# Mutating a nanobody against a DksA C4-type domain-containing protein

Target, a DksA C4-type domain-containing protein from Actinomycetota: MDDPFDHIRARFSRLYEPYISIGKGWYPLLLELDAELTTIDPDLRYAQIKEKWGELRVYTTSDIDVVRAAIHRAEAKSRITCESCGAAGSMCKRGSWYRTLCESCAAESNYVPHQAR

Starting nanobody, the binder: QVQLVESGGGLVQAGDSLRLSCAASGRTSSIRVVGWFRQAPGKERERVASILWNGDFSDYADSVKGRFTISRDNAKRTLYLQMNTLKPEDTAVYYCAAVGPGEEIYWGQGTQVTVSS

Computed backbone of the complex, before any changes:
Amino acid sequence: MDDPFDHIRARFSRLYEPYISIGKGWYPLLLELDAELTTIDPDLRYAQIKEKWGELRVYTTSDIDVVRAAIHRAEAKSRITCESCGAAGSMCKRGSWYRTLCESCAAESNYVPHQAR
Amino acid sequence: QVQLVESGGGLVQAGDSLRLSCAASGRTSSIRVVGWFRQAPGKERERVASILWNGDFSDYADSVKGRFTISRDNAKRTLYLQMNTLKPEDTAVYYCAAVGPGEEIYWGQGTQVTVSS
């Protein structure tokens, strides 16, 4: 747990493990989202934060439209941000696994562009 | 201000199914998250499953994933745990829990589930 998310983990509902599973390239996306959500709904609690199919996924106790919109914007940014390093990225695959990665991070981990050619 | 009453526990054989119910009463409109916990003799109480009260996102402990299903019926203010393919290691007292906006937690009194080999 050597990530900058102690304050985010403290915002998890007590009925969920404070599971956060994303690469360092998305750390700024999550930190910016959390700051925005704190302003919008300070009573919001997290249920889960993870990468799924190459995209950021954030689940919370709040269902108001402004919160949903903020989460959707962060998820959209994640689809074009390398999960490993934070540079501009795109969808890549390795077998049945999907990640959003820049070209160099994809090459280092044997991912290839999805939909290339 | 929230009362929770579990039912449906009992003695079953390995491989059997069992369905637990948890009836909620009182100020149930304040509930944000609900879940099931269990405690085996000599062990700490552990999270089994959780679900957002106003959403469909559920999460499970690894030991029960694929075998147990949490669900709720908001009209009846009832939480369920469907337990399939029961194993002796599932033997425990099962507790229903509910959490409100301030993270105040309400516990049921528990129902015993015993799975014989």

Numbering is sequential along each chain, not an antibody scheme. The target site spans loop residues F12 to E17, D41, D43, R45 and T61 to D63, and strand residues A47, Q48, Y59 and T60.

At the start, binder V33, F37, S50, A97 and V99 surround target L15. Binder L52, F57 and D59 lie against target Y16, while binder E103 and I105 meet target R14.

All structures here are computer models, and all effects on binding are predicted from them, not measured. Each trial mutates the baseline, the best design so far.

## Trial 1: V33H + E103Y

Q: Should I expect V33H + E103Y to leave binding intact, or change it?

A: Change it, much for the worse, the prediction says. Binder V33 packs against target L15 and Y16, while binder E103 hydrogen-bonds to the target R14 backbone and lies against R45. The variant cannot be placed reliably, so its contacts are unknown. Crowding at 33 or lost negative charge at 103 could be responsible. The baseline stays.

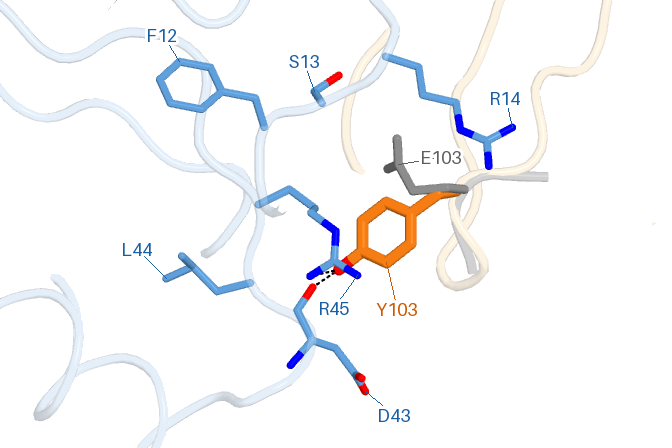
Binder E103Y near target S13, R14 and R45, with the old side chain gray, the new one orange and target residues blue. Dashes in these pictures mark polar contacts in a single prediction; the discussion ignores those that don't recur across predictions.

## Trial 2: R32D + D59I

Q: In which direction does R32D + D59I shift predicted affinity?

A: Downward; affinity likely drops. Binder R32 grazes target D43 and T61, and binder D59 rests on target Y16. Again, no dependable pose emerges. An aspartate at 32 might repel target D43, but neither mutation can be singled out. Both are dropped.

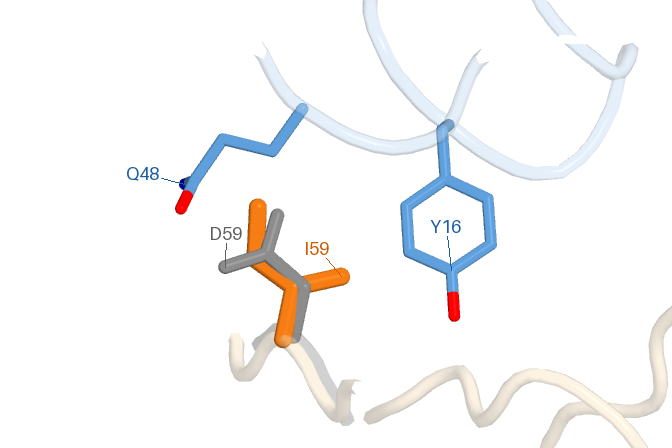
Binder D59I with target Y16 and Q48.

## Trial 3: G102R

Q: Does the G102R variant retain, exceed or fall short of the baseline's predicted binding?

A: It exceeds it. Binder G102, in CDR3, has no lasting target contact, whereas arginine just reaches target D43. Attraction between opposite charges may help, though so light a touch is thin evidence. G102R joins the baseline.

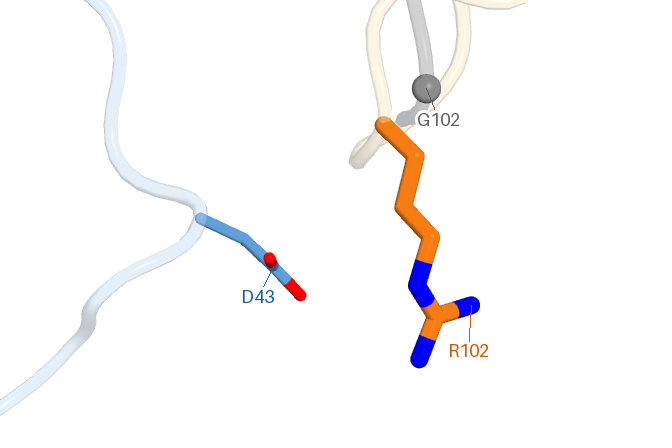
Binder G102R with target D43.

## Trial 4: I105L

Q: Should I expect I105L to preserve binding, or alter it?

A: Expect it to stay about the same. Isoleucine and leucine at binder 105 both pack against target R14, whose hydrocarbon stem plausibly suits either. Binder A97 gains contact with target L15, to no clear benefit. The baseline keeps I105.

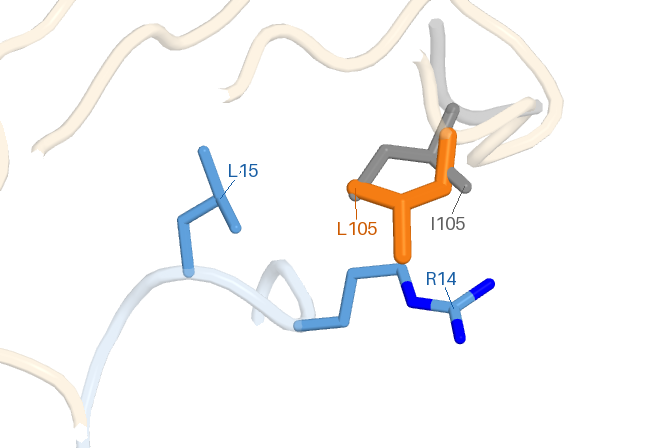
Binder I105L with target R14 and L15.

## Trial 5: G35D

Q: Which way does G35D move predicted affinity?

A: Downward. Both glycine and aspartate at binder 35 only brush target L15, but the surroundings rearrange. Binder F37 and S50 stop packing against that leucine, and S50 loses its hydrogen bond to the L15 backbone.

New hydrogen bonds from binder R47, S50 and N54 to target L15, Y16 and T60, respectively, do not compensate. A charge probably fits poorly beside this hydrophobic patch. G35 stays.

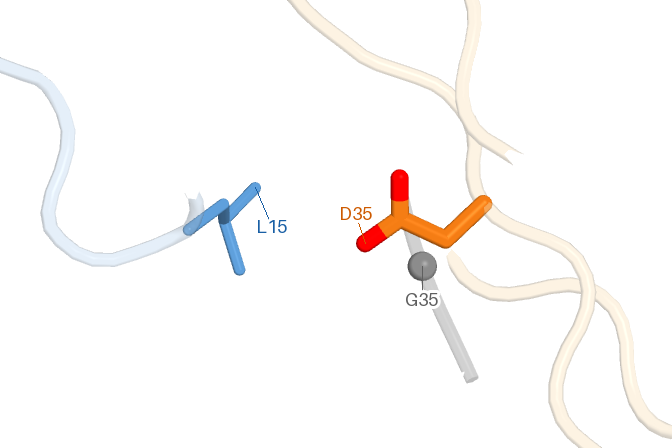
Binder G35D with target L15.

## Trial 6: S30T + W53R + P101R + I105L

Q: Does S30T + W53R + P101R + I105L match, exceed or fall short of the baseline's predicted binding?

A: It exceeds it. Binder positions 30 and 53 make no consistent target contact before or after, and 105 still packs against target R14. Where binder P101 grazes target D43, arginine packs against it and forms a salt bridge. Binder I51 gains a backbone hydrogen bond to target Y16, and binder A97 packs against target L15.

I105L alone makes little difference, but the credit cannot be assigned among the others. All four enter the baseline.

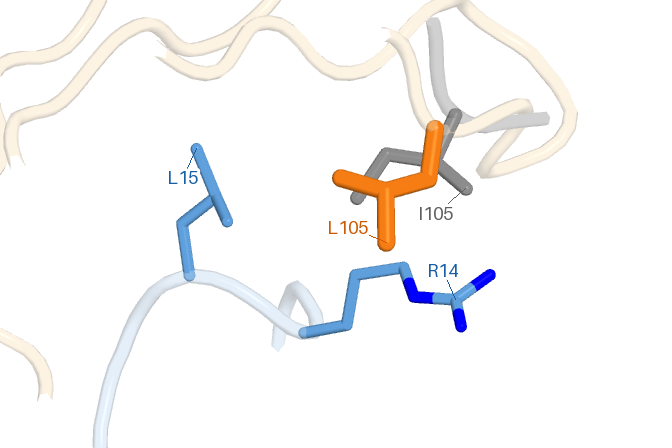
Binder I105L with target R14 and L15.

## Trial 7: F57L

Q: Should I expect F57L to leave binding intact, or change it?

A: Change it, for the worse, according to the model. Like phenylalanine, leucine at binder 57 makes a backbone hydrogen bond to target Y16 and packs against Y16, A47, Q48 and Y59. However, the contacts just gained by binder I51 and A97 disappear. A broad aromatic ring may fill this tyrosine-lined surface better. F57 stays.

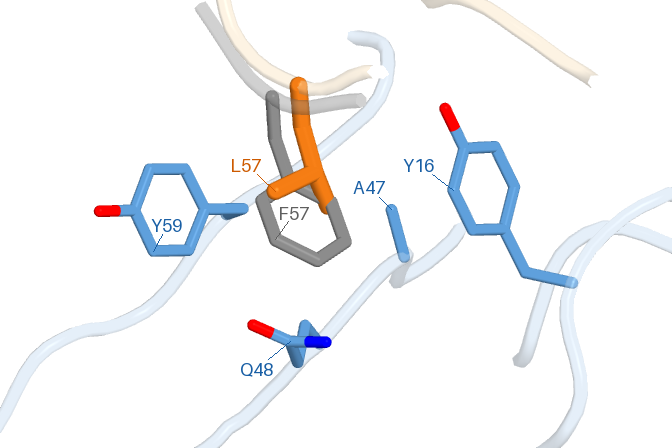
Binder F57L with target Y16, A47, Q48 and Y59.

## Trial 8: V33A

Q: In which direction does V33A shift predicted affinity?

A: Upward; affinity likely rises. Valine at binder 33 packs against target L15 and Y16, while alanine hardly reaches them. Binder A97 and V99 lose packing on target L15 and R14, respectively, but binder E103 gains a hydrogen bond to target S13. The smaller side chain may let the target loop settle more comfortably. V33A is carried forward.

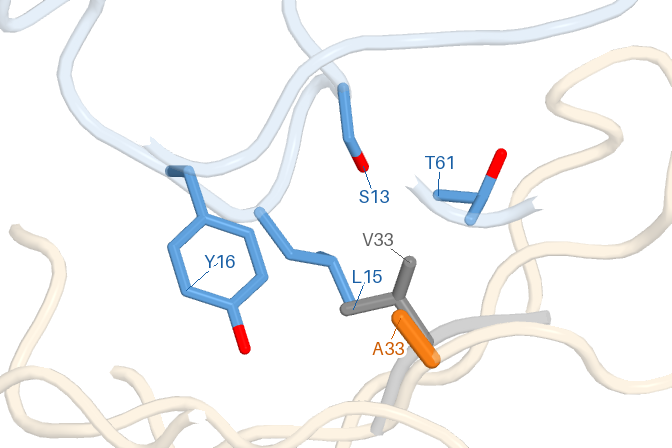
Binder V33A with target S13, L15, Y16 and T61.

## Trial 9: V34L + R53W

Q: Does V34L + R53W retain, exceed or fall short of the baseline's predicted binding?

A: It exceeds it. Binder 34 only skims target L15, as valine or leucine. Binder R53, which in the current baseline forms a salt bridge with target D63, reverts to tryptophan and loses steady contact. Meanwhile, binder N54 gains hydrogen bonds to the backbone of target T60 and S62.

Either mutation might reposition CDR2 to allow those bonds. Both join the baseline.

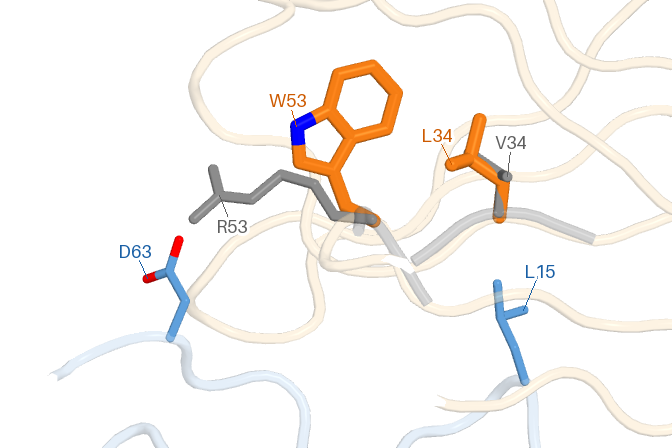
Binder V34L + R53W with target L15 and D63.

## Trial 10: L34I + D59N

Q: Should I expect L34I + D59N to preserve binding, or alter it?

A: Expect it to change for the worse. Binder 34 still brushes target L15, and binder 59 still packs against target Y16. Yet binder N54 loses its hydrogen bonds to target T60 and S62. That may explain the decline, although which conservative swap causes it is unclear. Neither is kept.

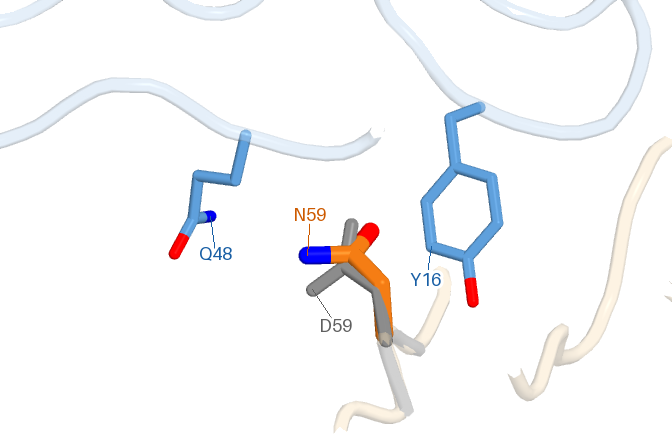
Binder D59N with target Y16 and Q48.

## Trial 11: V99M

Q: Which way does V99M move predicted affinity?

A: Sharply downward. Valine at binder 99 packs against target L15, and the longer methionine also reaches S13 and R45. Binder E103 gains a salt bridge with target R45 but loses its hydrogen bond and packing with S13. Binder S50 stops packing against target L15. Methionine seems to crowd a closely fitted spot, so V99 stays.

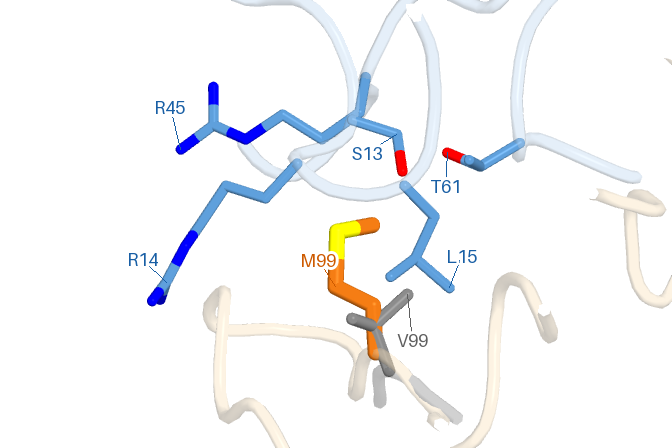
Binder V99M with target S13, R14, L15 and R45.

## Trial 12: R101K

Q: Does the R101K variant retain, exceed or fall short of the baseline's predicted binding?

A: It roughly retains it. Lysine at binder 101 reproduces arginine's packing and salt bridge with target D43, so arginine's particular shape appears unnecessary. The baseline keeps R101.

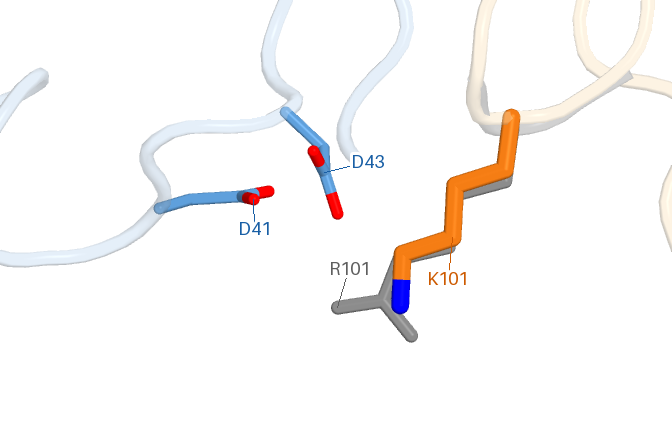
Binder R101K with target D41 and D43.

## Trial 13: I51H + F57R

Q: Should I expect I51H + F57R to leave binding intact, or change it?

A: Change it, with a large predicted loss. Both binder positions keep their backbone hydrogen bonds to target Y16. Arginine at 57 hydrogen-bonds to target Q48 and still touches Y59, but gives up phenylalanine's packing on Y16 and A47. It also brings positive charge close to target K50 and K52.

Repulsion and poorer packing are plausible causes, though I51H may contribute. The baseline is unchanged.

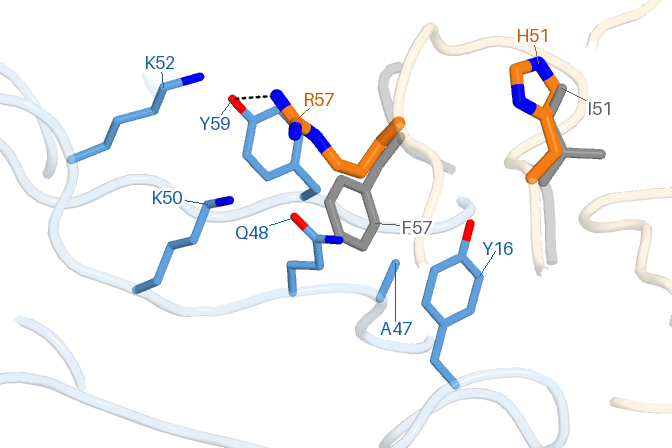
Binder I51H + F57R with target Y16, A47, Q48, K50, K52 and Y59.

## Trial 14: R101I

Q: In which direction does R101I shift predicted affinity?

A: Neither direction; affinity is likely about unchanged. Isoleucine at binder 101 still packs against target D43 but cannot form the salt bridge. Binder N54 gains contact with target D63. The charge at 101 thus appears dispensable, perhaps because binder R102 remains nearby. R101 stays.

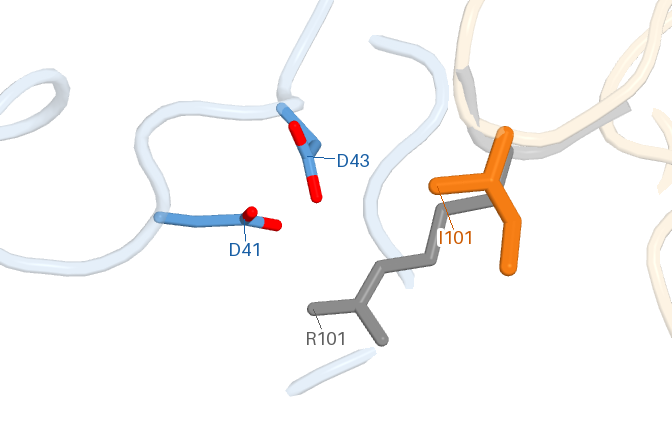
Binder R101I with target D41 and D43.

## Trial 15: L52R + A97I

Q: Does L52R + A97I match, exceed or fall short of the baseline's predicted binding?

A: It falls far short. Binder L52 packs against target Y16, A47, T60 and T61 and makes a backbone hydrogen bond to Y16. Arginine trades all this for a hydrogen bond to the T60 backbone, and binder N54 loses its bonds to target T60 and S62. At binder 97, isoleucine packs against target L15, which alanine only grazes.

Losing the leucine's hydrophobic fit is the more obvious suspect, but crowding at 97 cannot be excluded. Both mutations are dropped.

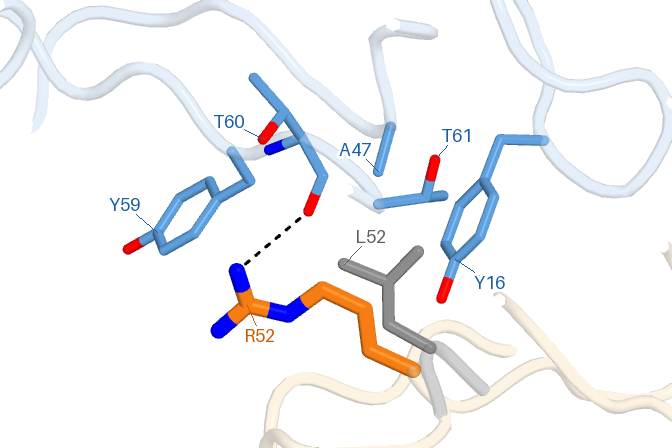
Binder L52R with target Y16, A47, Y59, T60 and T61.

## Trial 16: S58V + L105W

Q: Should I expect S58V + L105W to preserve binding, or alter it?

A: Expect it to change for the worse. Binder 58 makes only glancing contact with target Y16 either way. Tryptophan at binder 105 keeps leucine's packing on target R14 and adds L15. These contacts do not explain the decline, and the baseline stands.

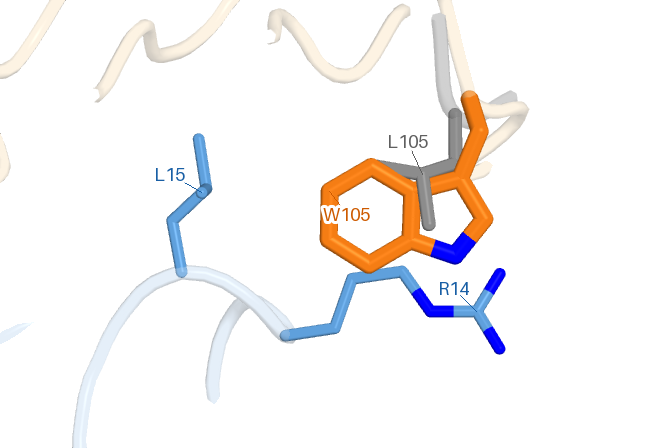
Binder L105W with target R14 and L15.

## The final design

The best design comes from trial 9 and carries S30T + V33A + V34L + P101R + G102R + I105L. Its modelled interface is confident, and it is predicted to bind far better than the starting nanobody.

Final sequence: QVQLVESGGGLVQAGDSLRLSCAASGRTSTIRALGWFRQAPGKERERVASILWNGDFSDYADSVKGRFTISRDNAKRTLYLQMNTLKPEDTAVYYCAAVGRREELYWGQGTQVTVSS

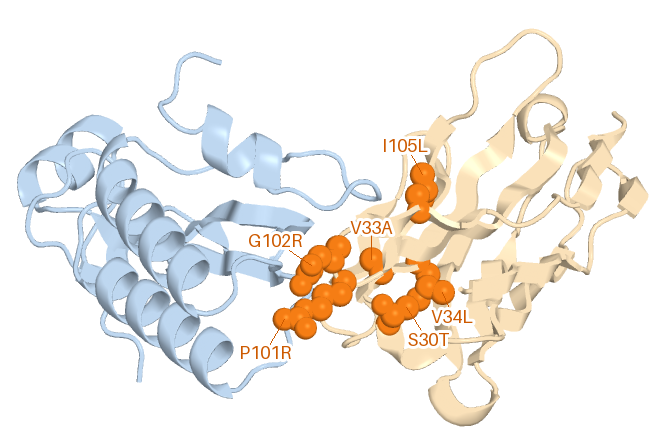
The whole final complex, with the target pale blue, the binder pale orange and side chains that differ from the start as orange spheres.

## What this target wants from a binder

The predictions favor a close, uncrowded fit around target L15 and Y16. Binder F37, S50 and V99 hold the leucine, with S50 also hydrogen-bonding to its backbone. Alanine is preferred to valine at binder 33, glycine to aspartate at 35, and valine to methionine at 99.

In CDR2, they favor hydrophobic L52 and aromatic F57 against target Y16 and the neighboring strands. Binder I51, L52 and F57 supply backbone hydrogen bonds to Y16, D59 packs against it, and N54 bonds to the backbone of target T60 and S62.

In CDR3, the favored design has E103 against target S13, R14 and R45, and R102 in a salt bridge with target D43. Binder 101 accepts arginine, lysine or isoleucine, and 105 accepts leucine or isoleucine against target R14.

The predictions argue against charge or extra length beside target L15. Arginine at binder 52 or 57 also looks risky, although each is tested only alongside another mutation. Added contacts help little when they disturb the existing fit.